Reshaping an antibody Fv against a Dickeya chrysanthemi proteinase inhibitor

The starting design is an antibody Fv with a heavy chain (HC) and a light chain (LC): VH: QVQLQQSGPRLVRPSQTLSLTCAISGDSISKRLRIWSWIRQSPSRGLEWLGRTLLYKKWYNDYAVSVKSRITVNPDTSRNQFTLQLNSVTPEDTALYYCARDNGAAGTPYFEGFDYWGQGTLVTVSS VL: QSALTQPASVSGSPGQSITISCTGTSSDAGRLILVNWYQQHPDKAPKVLLYETSVRLSGVSSRFSGSKSGNTASLTISGLQAEDQADYHCSSYASNNKLVFGGGTKLTVL

Its target is the proteinase inhibitor from Dickeya chrysanthemi: SSLRLPSAAELSGQWVLSGAEQHCDIRLNTDVLDGTTWKLAGDTACLQKLLPEAPVGWRPTPDGLTLTQADGSAVAFFSRNRDRYEHKLVDGSVRTLKKKA

Here is the predicted structure of the unmutated complex.
């Protein structure tokens, strides 16, 4: 695709992770966590309800956005569709990331 | 540090079941952010992903369409290993078989890359 | 036949840059998402170099870089060295979250 890779600065800010009628506020920071990943802040207990592990980092990708563990390994990849980022878990449930206005 | 050690027979007769084992050291098959796959390689078809097993609330399996009717991948948490069973083999199943760990998170439908591989087992299917 | 097309071989001289392509199809089965690149030396298992199209695994030289444009992903190796002589494989997910590999590219360093 000719899609441009968004920078961390463009994606940084306040976001909402949603799924199963729950919402978790997160902040995608531009402070470096490790190598190609940046820090993510959010309520660990909330995040653990929606994802396999509570992420502490993130990075942009050409196809979307990856939330990561401290060592950079992926917790979840969210595929980009316009302003929405979606992740489907193996049980079929969907999680959505959307930047706050 | 993470090592995947394969074992199993190298010769299997047509119509029989191919069975291979992948023993894991330096990591745990029970971790929720671990995906364990089998891949094979032949000169005519190159690399082929066969299937995976992963733990997310419960064990899930996901198999390539080409082998879906014949394959089973089973975790063995007590021995920290996982197995491949491929039923009703033909000479077309002759290949170098690898187990591998996916660098992605458990629970994801996508693949992130295989960062650790077993040593490979060349399995010949012939009479 | 593989759903992802790679050239069968490429060659280059030490110090040069080379690019290996990996092309999907416009169909769902050949869509390029989360492209990985693997290096495989003779008689060894593949080793992942890049994942998520362009992210290098820890310890992989910055001489290896990846990109995607349209339905073609590219692995670029700059400052070509003799030890880069190997087979290179791309992978991507197909529809229904199945993984597919390209046919592989033999890189010869002249």
């Amino acid at each position: 695709s000719s899609l441009r890779l968004p920078s961390a600065a463009e994606l940084s800010g306040q976001w909402v992770l949603s799924g199963a009628e729950q919402h978790c506020d997160i902040r995608l920071n531009t402070d470096v966590l490790d190598g190609t990943t940046w820090k993510l802040a959010g309520d660990t207990a909330c995040l653990q309800k929606l994802l396999p592990e509570a992420p502490v980092g993130w990075r942009p990708t050409p196809d979307g956005l990856t939330l990561t563990q401290a060592d950079g390994s992926a917790v979840a990849f969210f595929s980009r569709n316009r302003d929405r980022y979606e992740h489907k878990l193996v049980d079929g449930s969907v999680r959505t990331l959307k930047k706050k206005a | 540090q993470v090592q995947l050690q394969q074992s199993g027979p190298r010769l299997v007769r047509p119509s029989q079941t191919l069975s291979l084992t992948c023993a894991i050291s330096g990591d745990s098959i029970s971790k929720r952010l671990r995906i364990w796959s089998w891949i094979r390689q032949s000169p005519s078809r190159g690399l082929e992903w066969l299937g995976r097993t992963l733990l997310y609330k419960k064990w899930y399996n996901d198999y390539a369409v080409s082998v879906k009717s014949r394959i089973t991948v089973n975790p063995d948490t007590s021995r920290n290993q996982f197995t491949l069973q491929l039923n009703s083999v033909t000479p077309e199943d002759t290949a170098l078989y690898y187990c591998a760990r996916d660098n992605g998170a458990a629970g994801t439908p996508y693949f992130e890359g295989f960062d650790y591989w077993g040593q490979g087992t060349l399995v010949t299917v012939s009479s | 036949q593989s759903a992802l097309t790679q050239p069968a071989s490429v060659s280059g001289s030490p110090g040069q840059s080379i690019t290996i392509s990996c092309t999907g199809t416009s169909s769902d089965a050949g869509r390029l998402i989360l492209v990985n690149w693997y290096q495989q030396h003779p008689d060894k298992a593949p080793k992942v170099l890049l994942y998520e199209t362009s992210v290098r695994l820890s310890g992989v030289s910055s001489r290896f870089s990846g990109s995607k444009s349209g339905n073609t992903a590219s692995l670029t190796i700059s400052g070509l060295q003799a030890e880069d002589q190997a087979d290179y494989h791309c992978s991507s997910y197909a529809s229904n979250n199945k993984l597919v590999f390209g046919g592989g590219t033999k890189l010869t360093v002249l």

Numbering runs sequentially along each chain, not by an antibody scheme, and residues without HC or LC belong to the target. HC L54, HC Y56 and HC Y60 gather around V90, which shares a backbone hydrogen bond with HC G107 in CDR-H3. HC Y110 and LC L34 rest against F77, while salt bridges join LC E52 to R59 and LC K68 to D63. Every structure and outcome here comes from computer prediction, not from experiment.

1. Q: What follows from HC G107Y with LC E52T? A: Predicted binding is far weaker. The complex cannot be placed reliably, so new contacts are unknown. Tyrosine may crowd the spot where glycine bonds to V90, and threonine lacks the charge to pair with R59; either could be responsible.

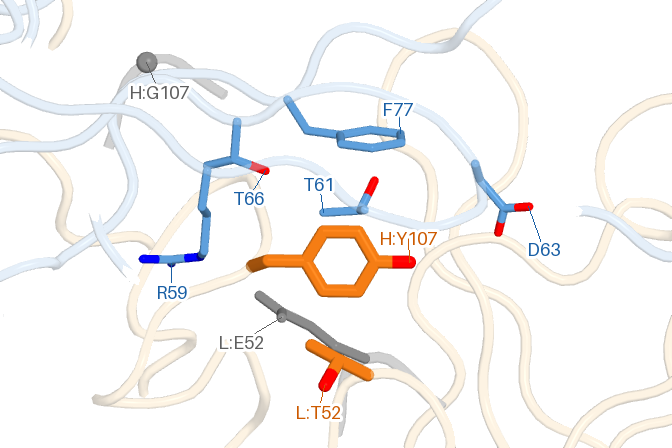
HC G107Y and LC E52T with target R59, T61 and T66, the old binder overlaid on the new pose (old side chains gray, new orange, target blue). In every panel, a dashed line is a polar contact in that particular model; some don't hold up in repeat predictions, and the text doesn't count them.

2. Q: How do HC G104M, HC P109N and LC V55T fare? A: The ranking is about the same, so none is kept. Methionine reaches A74, A76 and F77, while asparagine loosens proline's contact with K88, perhaps cancelling the gain. LC 55 remains peripheral.

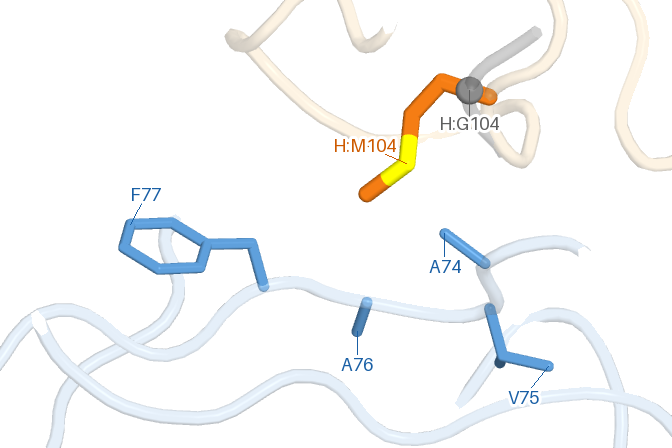
HC G104M beside target A74, A76 and F77.

3. Q: What about HC N103I, LC E52N and LC V55F? A: The design ranks worse. Phenylalanine finds L5, T61 and P62, but neutral LC N52 loses the R59 salt bridge and T66 hydrogen bond, and isoleucine makes no lasting contact. The binder shifts, breaking the bond from HC G107 to V90.

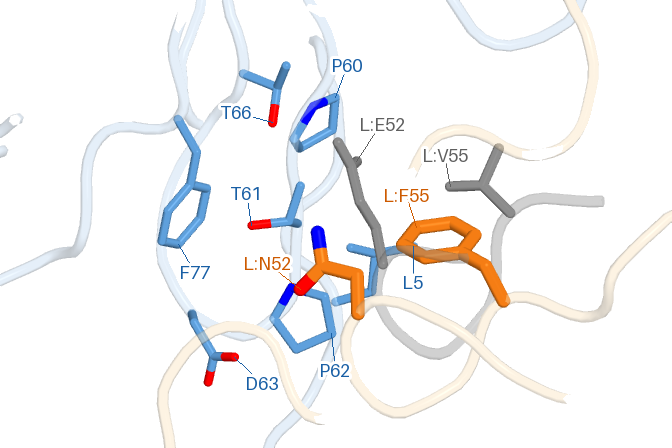
LC E52N and LC V55F with target L5, T61, P62 and T66.

4. Q: Where do HC A105M, LC I33K and LC Y51Q leave the design? A: It ranks lower. HC 105 moves from V75 to A74 and F77, lysine bonds to S79 where isoleucine lay against D63, and glutamine loses a faint touch on R59. LC E52 also releases T66. No single cause can be separated.

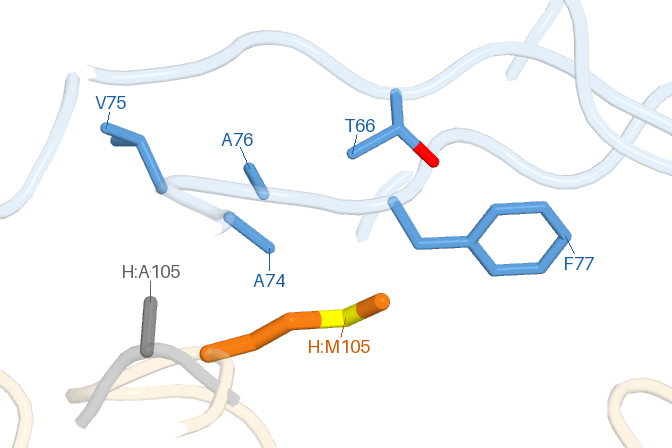
HC A105M near target A74, V75 and F77.

5. Q: What do two tyrosines, HC L33Y and LC I33Y, do? A: The design is predicted to bind more weakly. The first hydrogen-bonds to P52 and E53, and the second covers D63, F77 and S79. However, the pose moves and CDR-H3 loses its V90 backbone bond, which may outweigh those gains.

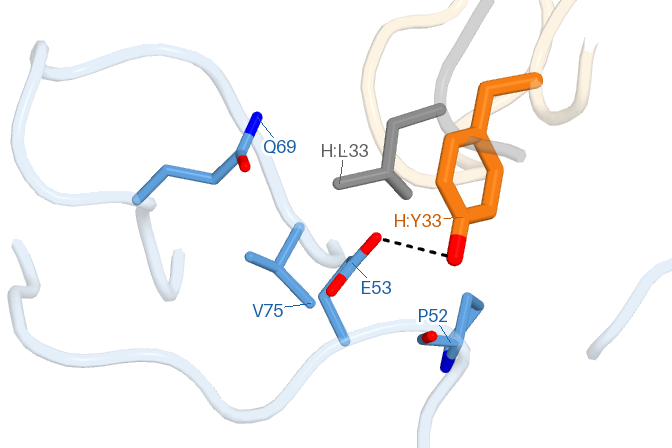
HC L33Y with target P52 and E53.

6. Q: How do HC L33I, HC A106M and LC S54L compare? A: Predicted binding is essentially unchanged, and the starting design stays. Methionine meets P52 and E53, and leucine meets L3 and P62. Against that, isoleucine only grazes E53 and Q69, and HC Y56 leaves L89 and V90.

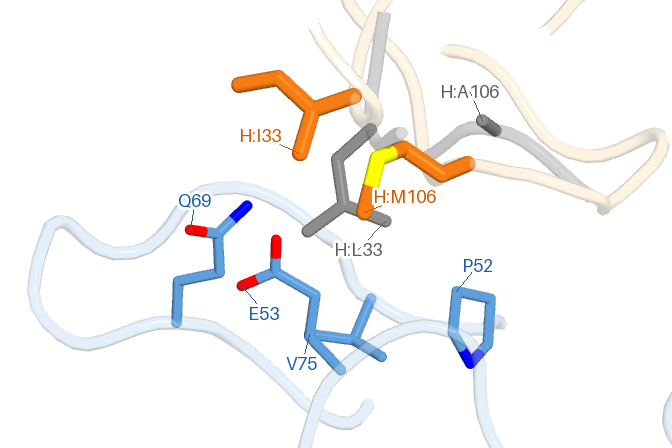
HC L33I and HC A106M near target P52, E53 and Q69.

7. Q: What happens with HC L33Y and LC S54F? A: The pair ranks higher and enters the working design. In a shifted pose, tyrosine hydrogen-bonds to E53, and phenylalanine covers L3 and P62 where serine hardly reached. Burying this nonpolar patch plausibly helps, though this step cannot divide the credit.

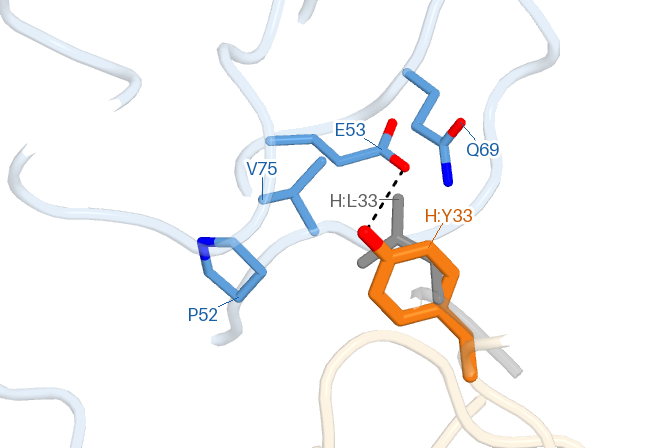
HC L33Y beside target E53 and Q69.

8. Q: What is the effect of LC F54S with LC N97D? A: Predicted binding is probably weaker, so neither is adopted. Aspartate exchanges a hydrogen bond to the K88 backbone for a salt bridge with that lysine. Serine gives up L3 and P62, consistent with that patch preferring a hydrophobic partner.

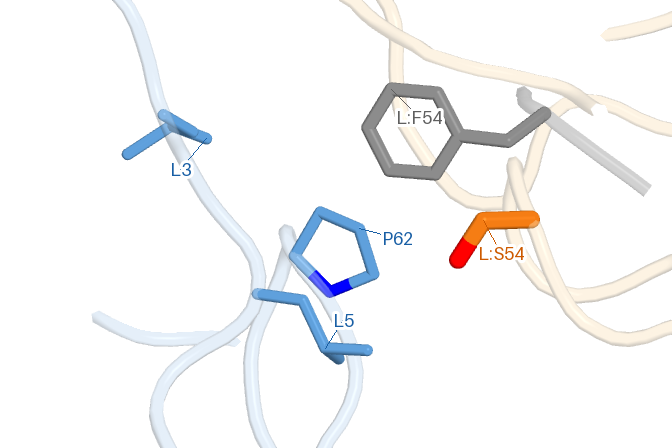
LC F54S with target L3, L5 and P62.

9. Q: How does the design respond to HC P109V and LC L57R? A: It ranks far lower. Valine packs against K88 and bonds to its backbone, while arginine finds no stable partner. The shifted pose pulls LC F54 off L3, separates HC R32 from E53 and brings HC K57 near the similarly charged R95. These changes may contribute, but do not identify the responsible replacement.

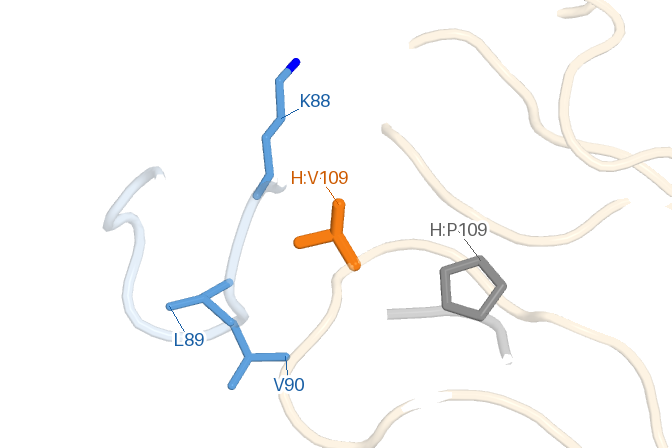
HC P109V with target K88, L89 and V90, the old binder overlaid on the new pose.

10. Q: What comes of HC Y33L with HC T108S? A: The ranking holds about level, and the working design stands. Leucine still touches E53 without the hydrogen bond, suggesting that bond matters little. Serine lies against A74, whereas threonine met A76 and H87.

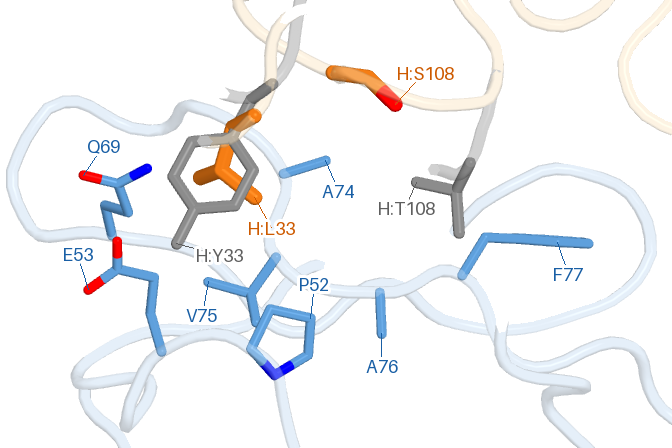
HC Y33L and HC T108S near target E53, A74 and A76.

11. Q: And HC Y56M with HC Y110Q? A: This is expected to be a far weaker binder, and no dependable pose emerges. HC Y56 had covered P52 and V90, a surface suited to a flat ring. HC Y110 had no steady contact in the working design but might support its loop, so either loss could matter.

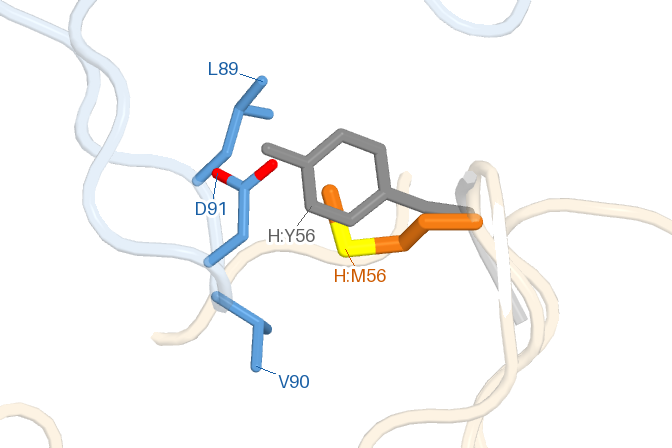
HC Y56M with target L89, V90 and D91, the old binder overlaid on the new pose.

12. Q: What if LC F54M accompanies HC Y33L and HC T108S? A: The design ranks worse. Methionine keeps P62 but misses L3, leucine stays on E53, and serine only brushes the target as the pose shifts. Only LC F54M distinguishes this from step 10, so it appears costly in this setting.

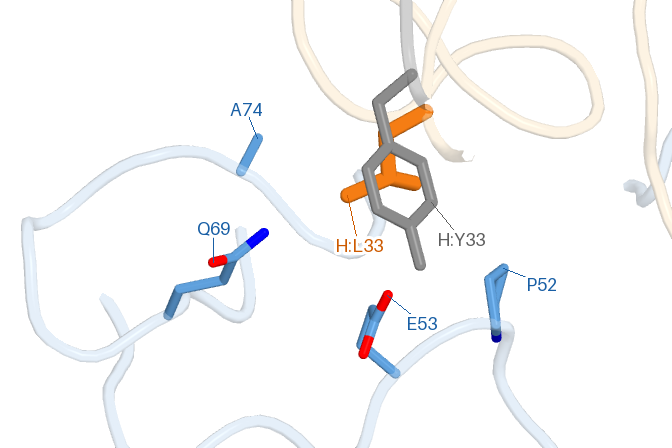
HC Y33L near target P52 and E53.

13. Q: How do HC A106G, HC T108S and HC P109V act together? A: Predicted binding is stronger, and all three join the working design. Valine, which has the backbone NH that proline lacks, bonds to the K88 backbone and packs along K88, L89 and V90. The pose shifts, restoring hydrogen bonds from LC L34 to D63 and LC E52 to T66. Valine bonded to K88 in step 9 too, so context matters: the smaller neighbors, which scarcely touch the target, may let the loop settle, or LC L57R may have been harmful there.

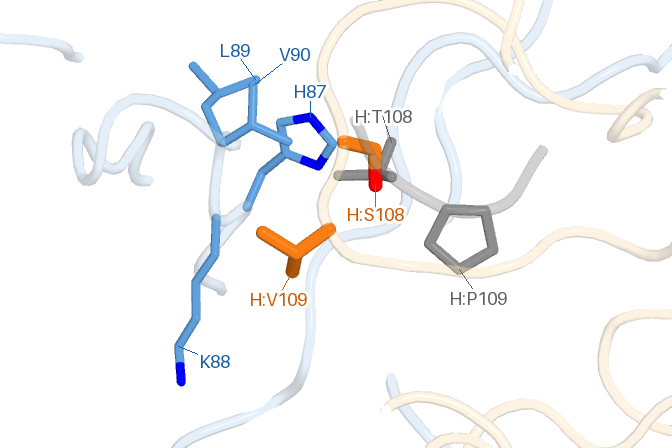
HC T108S and HC P109V along target H87 to V90, the old binder overlaid on the new pose.

14. Q: What do HC Y33L and LC F54M do in this background? A: The design ranks slightly higher, and both are carried forward. Leucine rests on P52 and E53, where tyrosine had only skimmed P52. Methionine retains L5 and P62 but drops T61. Unlike in step 12, phenylalanine has already left L3, so replacing it may cost less.

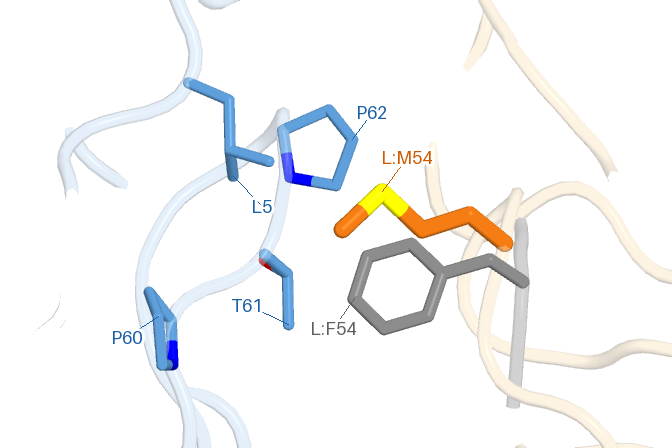
LC F54M with target L5, T61 and P62.

15. Q: What results from HC N103Y and LC L34I? A: The design is predicted to bind more weakly. Tyrosine reaches G72 and S73, but HC A105 leaves V75. Isoleucine keeps F77 yet loses the backbone hydrogen bond to D63, possibly because it branches closer to the main chain.

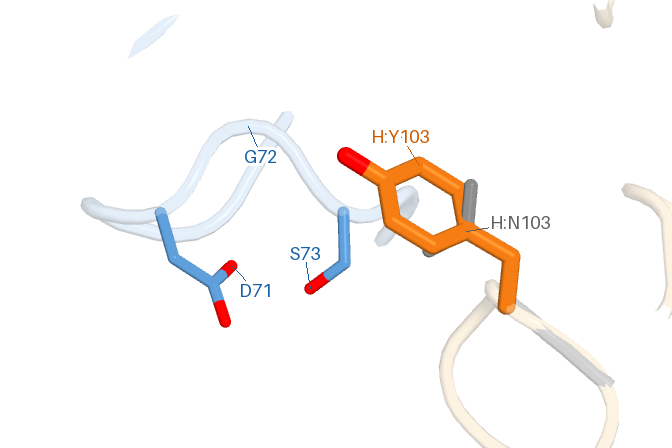
HC N103Y beside target G72 and S73.

16. Q: What do HC R32G and LC R31S change? A: Predicted binding stays about the same, and neither is kept. Glycine loses arginine's packing and hydrogen bond with P52, while LC 31 has no steady contact either way. New bonds from HC Y110 to the E86 and K88 backbones may compensate.

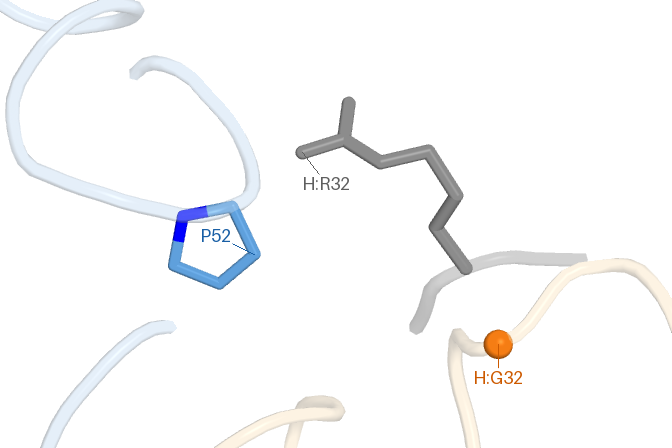
HC R32G with target P52.

The best design comes from step 14 and ranks far above the start, differing by HC A106G, HC T108S, HC P109V and LC S54M: VH: QVQLQQSGPRLVRPSQTLSLTCAISGDSISKRLRIWSWIRQSPSRGLEWLGRTLLYKKWYNDYAVSVKSRITVNPDTSRNQFTLQLNSVTPEDTALYYCARDNGAGGSVYFEGFDYWGQGTLVTVSS VL: QSALTQPASVSGSPGQSITISCTGTSSDAGRLILVNWYQQHPDKAPKVLLYETMVRLSGVSSRFSGSKSGNTASLTISGLQAEDQADYHCSSYASNNKLVFGGGTKLTVL

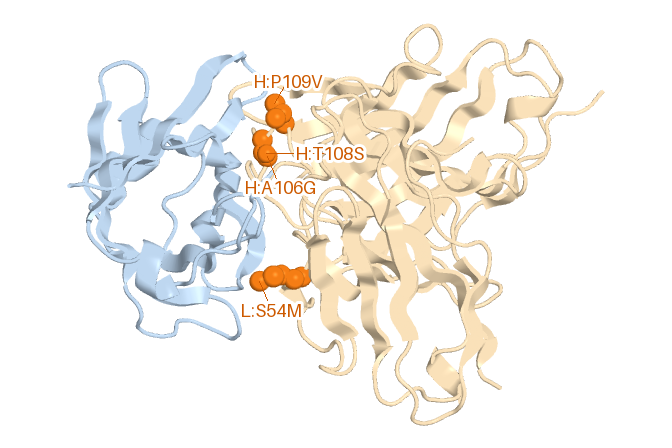
The final complex, with the target pale blue, the binder pale orange and side chains that differ from the start as orange spheres.

The predictions favor a CDR-H3 that pairs backbone to backbone with the target: HC A105 with A74, HC G107 with V90 and HC V109 with K88, with small residues at HC 106 and HC 108. Aromatic HC Y56 and HC Y60 cover the V90 loop, while HC Y110 and LC L34 meet F77. On the light chain, they favor a sizable hydrophobic residue at LC 54 against P62, the best choice depending on the pose, alongside acidic LC E52 facing R59 and basic LC K68 facing D63.

They disfavor combinations that remove the LC E52 charge, replace both HC Y56 and HC Y110, or add bulk at HC 103, HC 105 or HC 107, although none of these positions is tested alone. Added side-chain contacts often fail to help when existing hydrogen bonds break to accommodate them.